# Shaping a minibinder against a bacterial Fe-S metabolism associated domain-containing protein

Target sequence: MRKLPERLEEIIEDFNYCEGQEKLEYLLEFAESLPPLPNWLQGRQAEMDQVHECITPIFIYPEKKGDGFFFHFDIPQESPTVRGFGAVLQQAFDGATLAQLQAVPNEFYLKMGLQSVLSGQRLNGISAMLAHMKRLAADLSIQ

Starting binder, 63 residues: SELREEIEEAAAQLAEFLRARGKTVDPDDPEDVRRARLLINMLFDIDDPELIDEVLDEYLRRQ

Computed backbone of the complex, before any changes:
């Protein structure tokens, strides 16, 4: 059984201590923690991968340093649910290897209990974000 | 109207959500207002900024 990244396990545990709509307030805290794009990536949205499955315009850019991956997200301030989940993904997979990324199911948000507080449309968009990250990491690994 | 009833219901639910957590929205604090707008989006799945403003205005009017 492959082990989840330690940070992801911590986040899942913390969300499970939240009851009902407390999960949304906690997710908003994550949204507020999502850093802006680094200066070298600003103005280069055309070079980022867009998650077309989501109504919200989500853009993702991978970096590889050694065997570790790092992800940058460009998501509108007005979309706190998506921004919050983007921050969760960024923190959870900070420096993760390809194997660690691939070991996590796209539906891991179920372990956080998010299905009880988010619409199916929002959950579908969230699931697509991790799928895009895995594909980007796999592509970058071949280079 | 049906829309007006939805706004009033959302504002009442926002008030209960914040009250349960010992919080209110200070209309003169731009950060409080910004965060409240994001909460309205998340709690009620409302994307229309004009509708968000109407919910927030109704919440504030009731305070």
């Amino acid at each position: 059984m492959r082990k989840l990244p330690e940070r992801l396990e911590e986040i899942i545990e913390d969300f499970n201590y939240c009851e009902g709509q407390e999960k949304l307030e906690y997710l908003l805290e994550f949204a507020e923690s999502l850093p802006p794009l680094p200066n070298w990536l600003q103005g280069r949205q055309a070079e980022m991968d867009q998650v077309h499955e989501c109504i919200t315009p989500i853009f993702i850019y991978p970096e590889k340093k050694g065997d570790g991956f790092f992800f940058h997200f460009d998501i509108p301030q007005e979309s706190p649910t998506v921004r919050g989940f983007g921050a969760v993904l960024q923190q959870a997979f900070d420096g993760a290897t390809l194997a660690q990324l691939q070991a996590v199911p796209n539906e891991f948000y179920l372990k956080m209990g998010l299905q009880s507080v988010l619409s199916g449309q929002r959950l579908n968009g969230i699931s697509a974000m991790l799928a895009h990250m895995k594909r980007l990491a796999a592509d970058l690994s071949i280079q | 109207s049906e829309l007006r009833e939805e706004i009033e219901e959302a504002a009442a639910q926002l008030a209960e959500f914040l009250r349960a957590r010992g919080k209110t929205v200070d209309p003169d604090d731009p950060e409080d207002v910004r965060r409240a707008r994001l909460l309205i989006n998340m709690l009620f799945d409302i994307d229309d900024p004009e509708l968000i403003d109407e919910v927030l205005d109704e919440y504030l009017r009731r305070q």

The site includes a target helix bearing both leucines and glutamates, a neighboring patch at Pro80, and the region around Ser119 and Arg122. All structures and binding outcomes here are computed rather than measured. Each step mutates the working design, the best so far.

## Helix 2 and the loop that follows

What happens with tyrosine in place of the binder's Arg34 and tryptophan in place of Asp45, which form salt bridges to target Glu32 and Arg122 respectively?

Computed binding goes down sharply, and the starting design stays. No reliable binding mode emerges, perhaps because both charge pairs disappear.

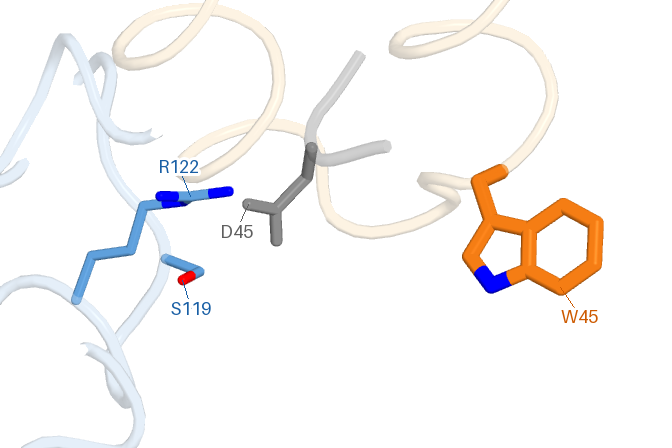
Tryptophan in place of Asp45, overlaid on the earlier pose, with the old side chain gray, the new orange, and target Ser119 and Arg122 blue. In every panel, a dashed line is a polar contact in that particular model; the text counts only contacts that most of the models share.

Binder Leu38 and Leu39 touch target Leu28, and Leu38 also meets Pro80. How do glutamine in place of Leu38 and tryptophan in place of Leu39 fare?

They bring a large predicted loss. Gln38 keeps both contacts and Trp39 adds target Leu24 and Glu25, but binder Phe17 and Lys23 lose Glu25. The bulky indole may displace them.

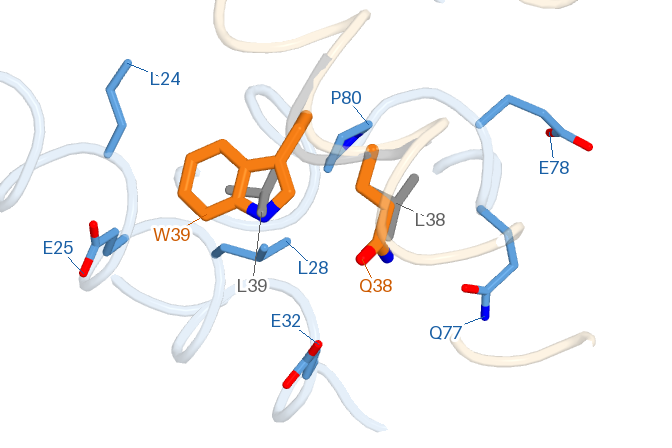
Glutamine in place of Leu38 and tryptophan in place of Leu39, near target Glu25, Leu28 and Pro80.

Binder Arg35 touches target Leu28 and pairs with Glu32, while Met42 nestles among target Leu24, Leu27, Leu28 and Pro80. What about phenylalanine in place of Arg35 and valine in place of Met42?

The variant underperforms badly in silico, with no dependable placement. Phenylalanine lacks the charge, and valine may be too short for the hydrophobic patch.

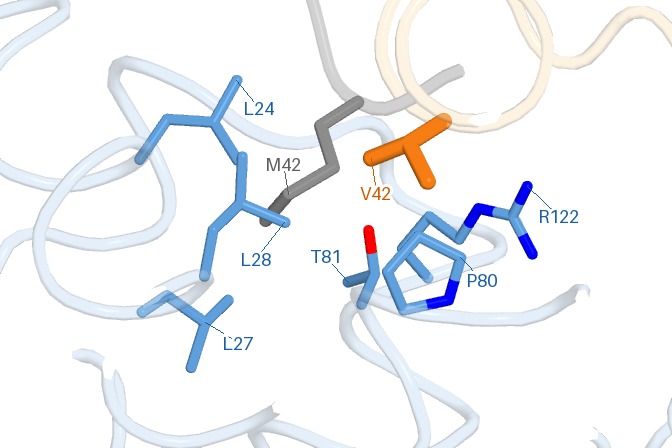
Valine in place of Met42, facing target Leu24, Leu27, Leu28 and Pro80.

What follows from phenylalanine in place of Met42, on that same patch, and glutamine in place of Asp45, the partner of target Arg122?

Binding is predicted to weaken greatly. Phe42 adds target Thr81 and Gln45 hydrogen-bonds to Arg122, but the binder shifts and loses its salt bridges to target Glu25. The rigid ring may force that shift.

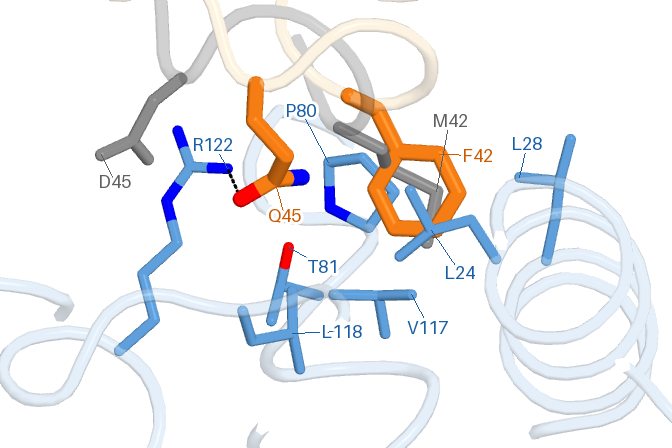
Phenylalanine in place of Met42 and glutamine in place of Asp45, near target Leu24, Thr81 and Arg122.

Binder Asn41 rests on target Pro80. How does tyrosine in place of Asn41 do, with histidine in place of Asp45 opposite target Arg122?

The pair is predicted to be strongly deleterious, leaving the complex uncertain. Tyrosine may crowd Pro80, and histidine supplies no negative charge.

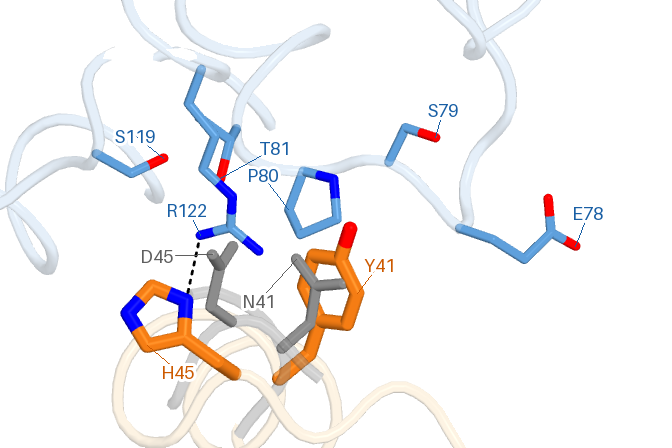
Tyrosine in place of Asn41 and histidine in place of Asp45, near target Pro80 and Arg122.

## Facing the target's glutamates

Binder Arg34 and Arg35 both pair with target Glu32. What comes of glutamate in place of Arg34 and leucine in place of Arg35?

Computed binding falls steeply, and no clear docking remains. Trading two positive charges for a negative one probably repels this acidic surface.

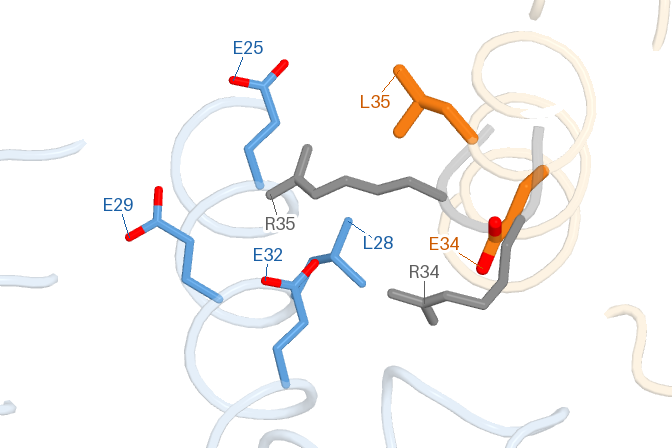
Glutamate in place of Arg34 and leucine in place of Arg35, near target Leu28 and Glu32.

What about glutamine in place of Arg35 and histidine in place of Asp45, the partners of target Glu32 and Arg122?

The predicted loss is large, with no trustworthy arrangement. Polarity alone may not substitute for these salt bridges.

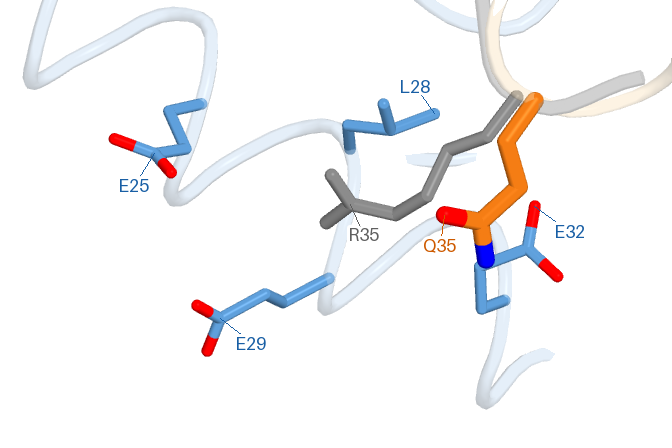
Glutamine in place of Arg35, near target Leu28 and Glu32.

Phe17, on binder helix 1, touches target Gln21 and Glu25. How does leucine in place of Phe17 fare, with lysine in place of Arg35 opposite target Glu32?

This variant greatly underperforms in silico and cannot be placed reliably. Lysine keeps the charge, so arginine's reach may matter, though Leu17 could be responsible instead.

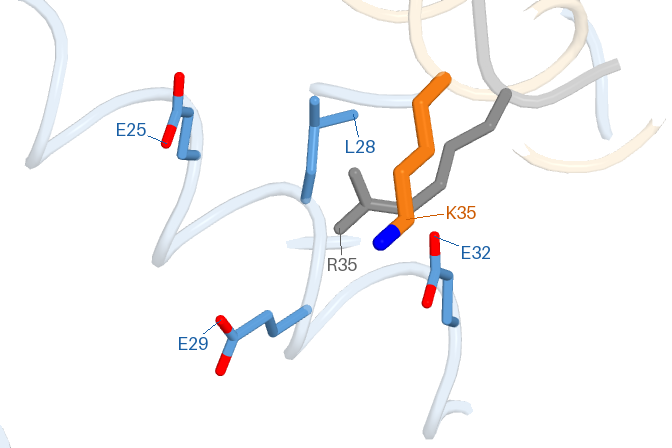
Lysine in place of Arg35, near target Glu25, Glu29 and Glu32.

## Around target Leu28 and Pro80

Binder Leu38 and Met42 both contact target Leu28 and Pro80. What do glutamate in place of Leu38 and serine in place of Met42 do?

They are predicted to weaken binding severely, and no convincing complex forms. Polar side chains probably cover this hydrophobic surface poorly.

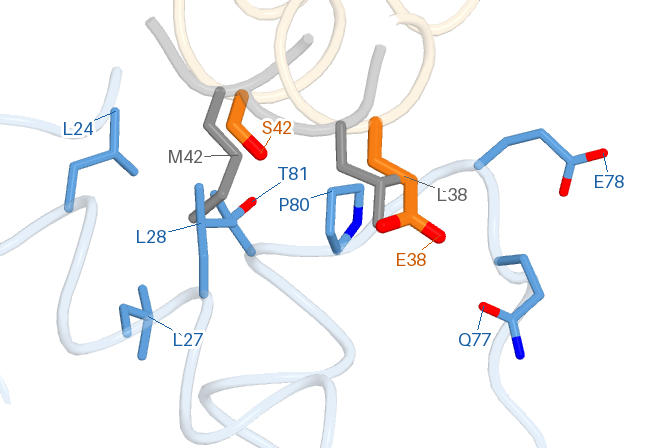
Glutamate in place of Leu38 and serine in place of Met42, near target Leu28 and Pro80.

Binder Asn41 touches target Pro80, and Asp47 pairs with target Arg122. What results from phenylalanine in place of Asn41 and lysine in place of Asp47?

Computed binding goes far down, with the binder's position unresolved. The ring may be too bulky, and lysine may repel Arg122.

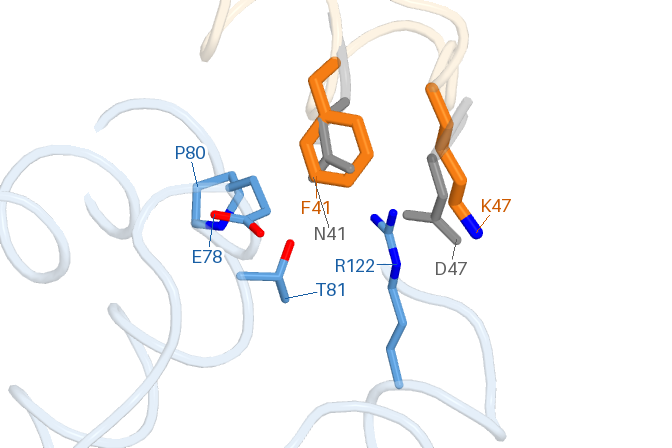
Phenylalanine in place of Asn41 and lysine in place of Asp47, near target Pro80 and Arg122.

How about isoleucine in place of Asn41, at target Pro80, and glutamine in place of Leu43, which touches target Gln21?

The result is a large predicted loss. Ile41 keeps Pro80 and gains a backbone hydrogen bond to target Arg122, while Gln43 meets target Leu24. Binder Arg21 and Lys23 lose their salt bridges to target Glu25, which may outweigh Arg21's new bridge to Glu22.

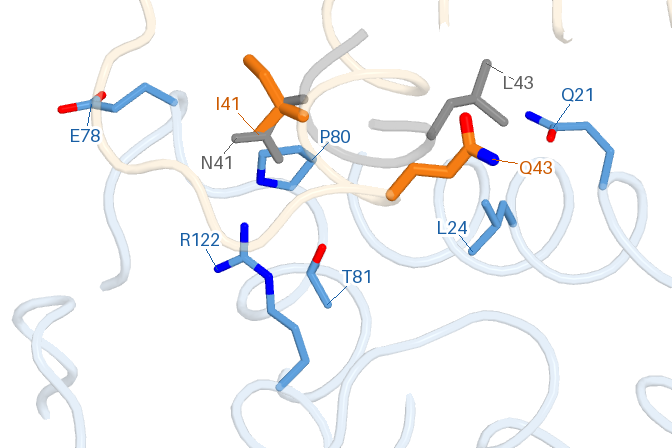
Isoleucine in place of Asn41 and glutamine in place of Leu43, near target Leu24, Pro80 and Arg122.

Binder Arg35 and Leu38 share target Leu28 and reach Glu32 and Pro80 respectively. What happens with glutamine in place of Arg35 and isoleucine in place of Leu38?

The mutations are predicted to be highly deleterious, with no settled binding mode. The missing charge or isoleucine's branching could be the cause.

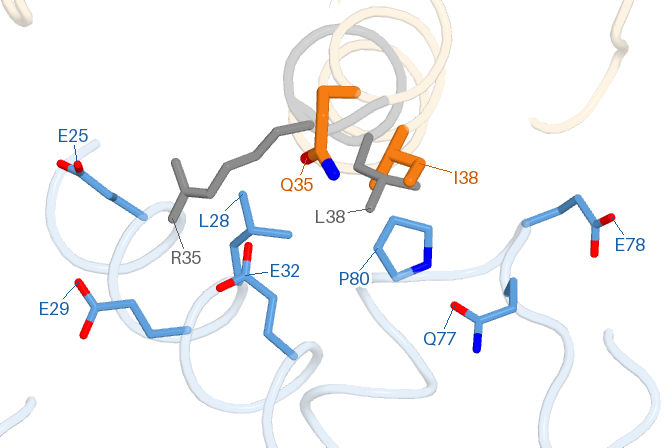
Glutamine in place of Arg35 and isoleucine in place of Leu38, near target Leu28, Glu32 and Pro80.

What of asparagine in place of Arg35, the partner of target Glu32, and leucine in place of Met42, amid the target's leucines?

Computed binding drops heavily and the docking is uncertain, so the starting sequence remains the working design. Asparagine removes a charge, and leucine may fit less well than flexible methionine.

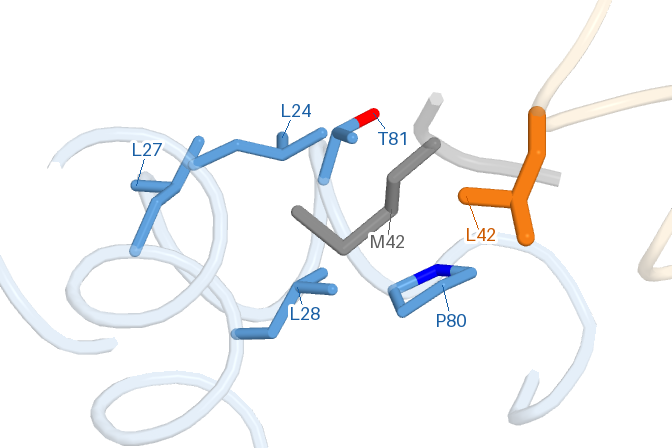
Leucine in place of Met42, among target Leu24, Leu27 and Leu28.

## The rim of the interface

How do asparagine in place of Arg34 and glutamate in place of Asp45 fare, where the old residues pair with target Glu32 and Arg122?

They bring a predicted gain, and both enter the working design. Asn34 makes no lasting target contact. Glu45 keeps the salt bridge, lies against Arg122 and hydrogen-bonds to the side chain and backbone of target Ser119. Binder Asn41 gains a backbone hydrogen bond to Arg122, and binder Glu31 no longer sits near target Glu32. Longer reach and reduced repulsion may both contribute.

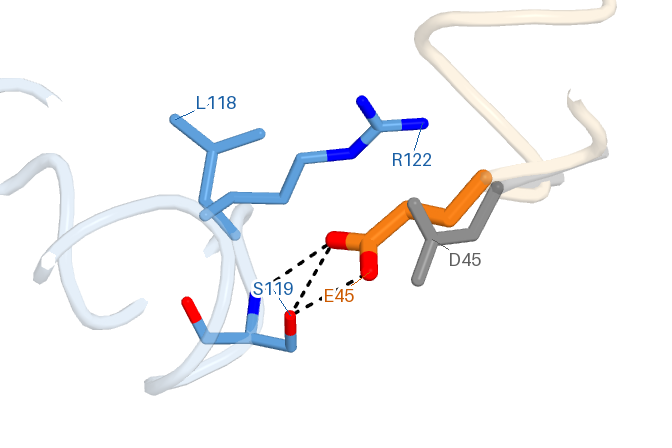
Glutamate in place of Asp45, near target Leu118, Ser119 and Arg122.

What follows from glutamate in place of Leu43, at target Gln21, and alanine in place of Glu45, which holds target Ser119 and Arg122?

The variant underperforms by a wide margin in silico and is set aside, with no credible placement. Alanine cannot make those polar bonds, and Glu43 may bury a charge.

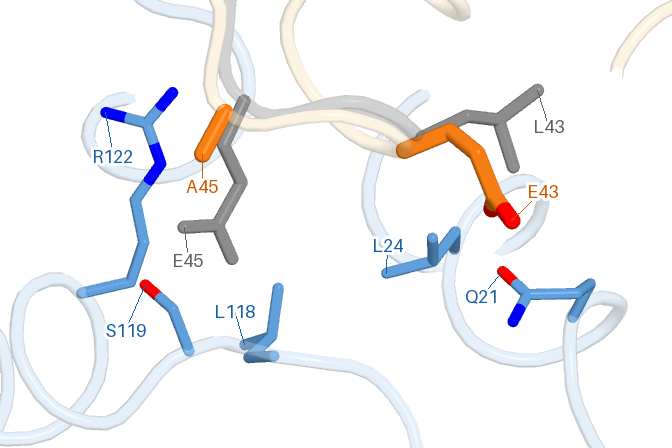
Glutamate in place of Leu43 and alanine in place of Glu45, near target Gln21, Ser119 and Arg122.

Binder Phe17 now touches target Gln21, while Asn41 meets target Pro80 and Arg122. What do valine in place of Phe17 and valine in place of Asn41 do?

Computed binding goes up, and both are kept. Val17 touches target Gln21 and Glu25, and Val41 preserves asparagine's contacts. Binder Ala20 and Arg21 settle against target Glu22, although Asp47 loses its bridge to Arg122. The smaller Val17 may let helix 1 approach, and nonpolar Val41 may suit Pro80, but neither is tested alone.

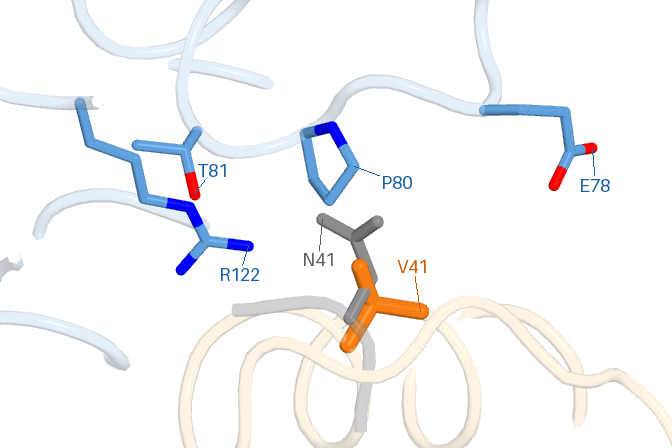
Valine in place of Asn41, near target Pro80 and Arg122.

## What this target wants

The best design carries Val17, Asn34, Val41 and Glu45, and far outperforms the start in silico, with a confidently modelled interface.

Final sequence: SELREEIEEAAAQLAEVLRARGKTVDPDDPEDVNRARLLIVMLFEIDDPELIDEVLDEYLRRQ

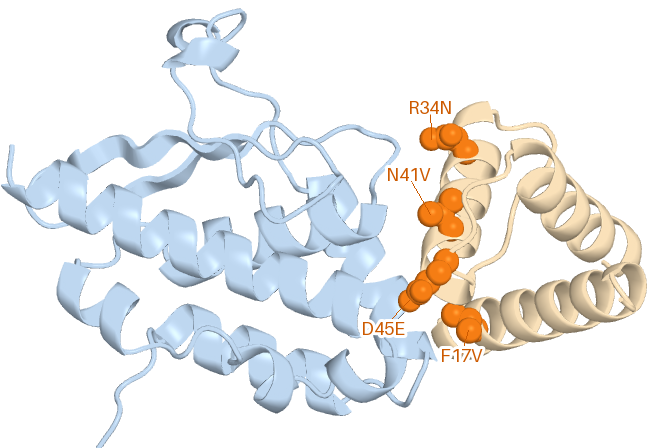
The final complex, with the target pale blue, the binder pale orange and the mutated side chains as orange spheres.

The predictions favor a hydrophobic center of binder Leu38, Leu39, Met42 and Leu43 over the target's leucines and Pro80, with compact valines at 17 and 41. On one side, they favor positive Arg21, Lys23 and Arg35 facing target Glu25, Glu29 and Glu32. On the other, they favor a glutamate at 45 that reaches target Ser119 and Arg122. Salt bridges from binder positions 34 and 47 appear dispensable.

Because mutations come in pairs, individual effects remain inferences. Still, the predictions argue against replacing Arg35 or Met42, removing the negative charge at 45, placing aromatic rings at 41, or putting polar side chains in the hydrophobic center.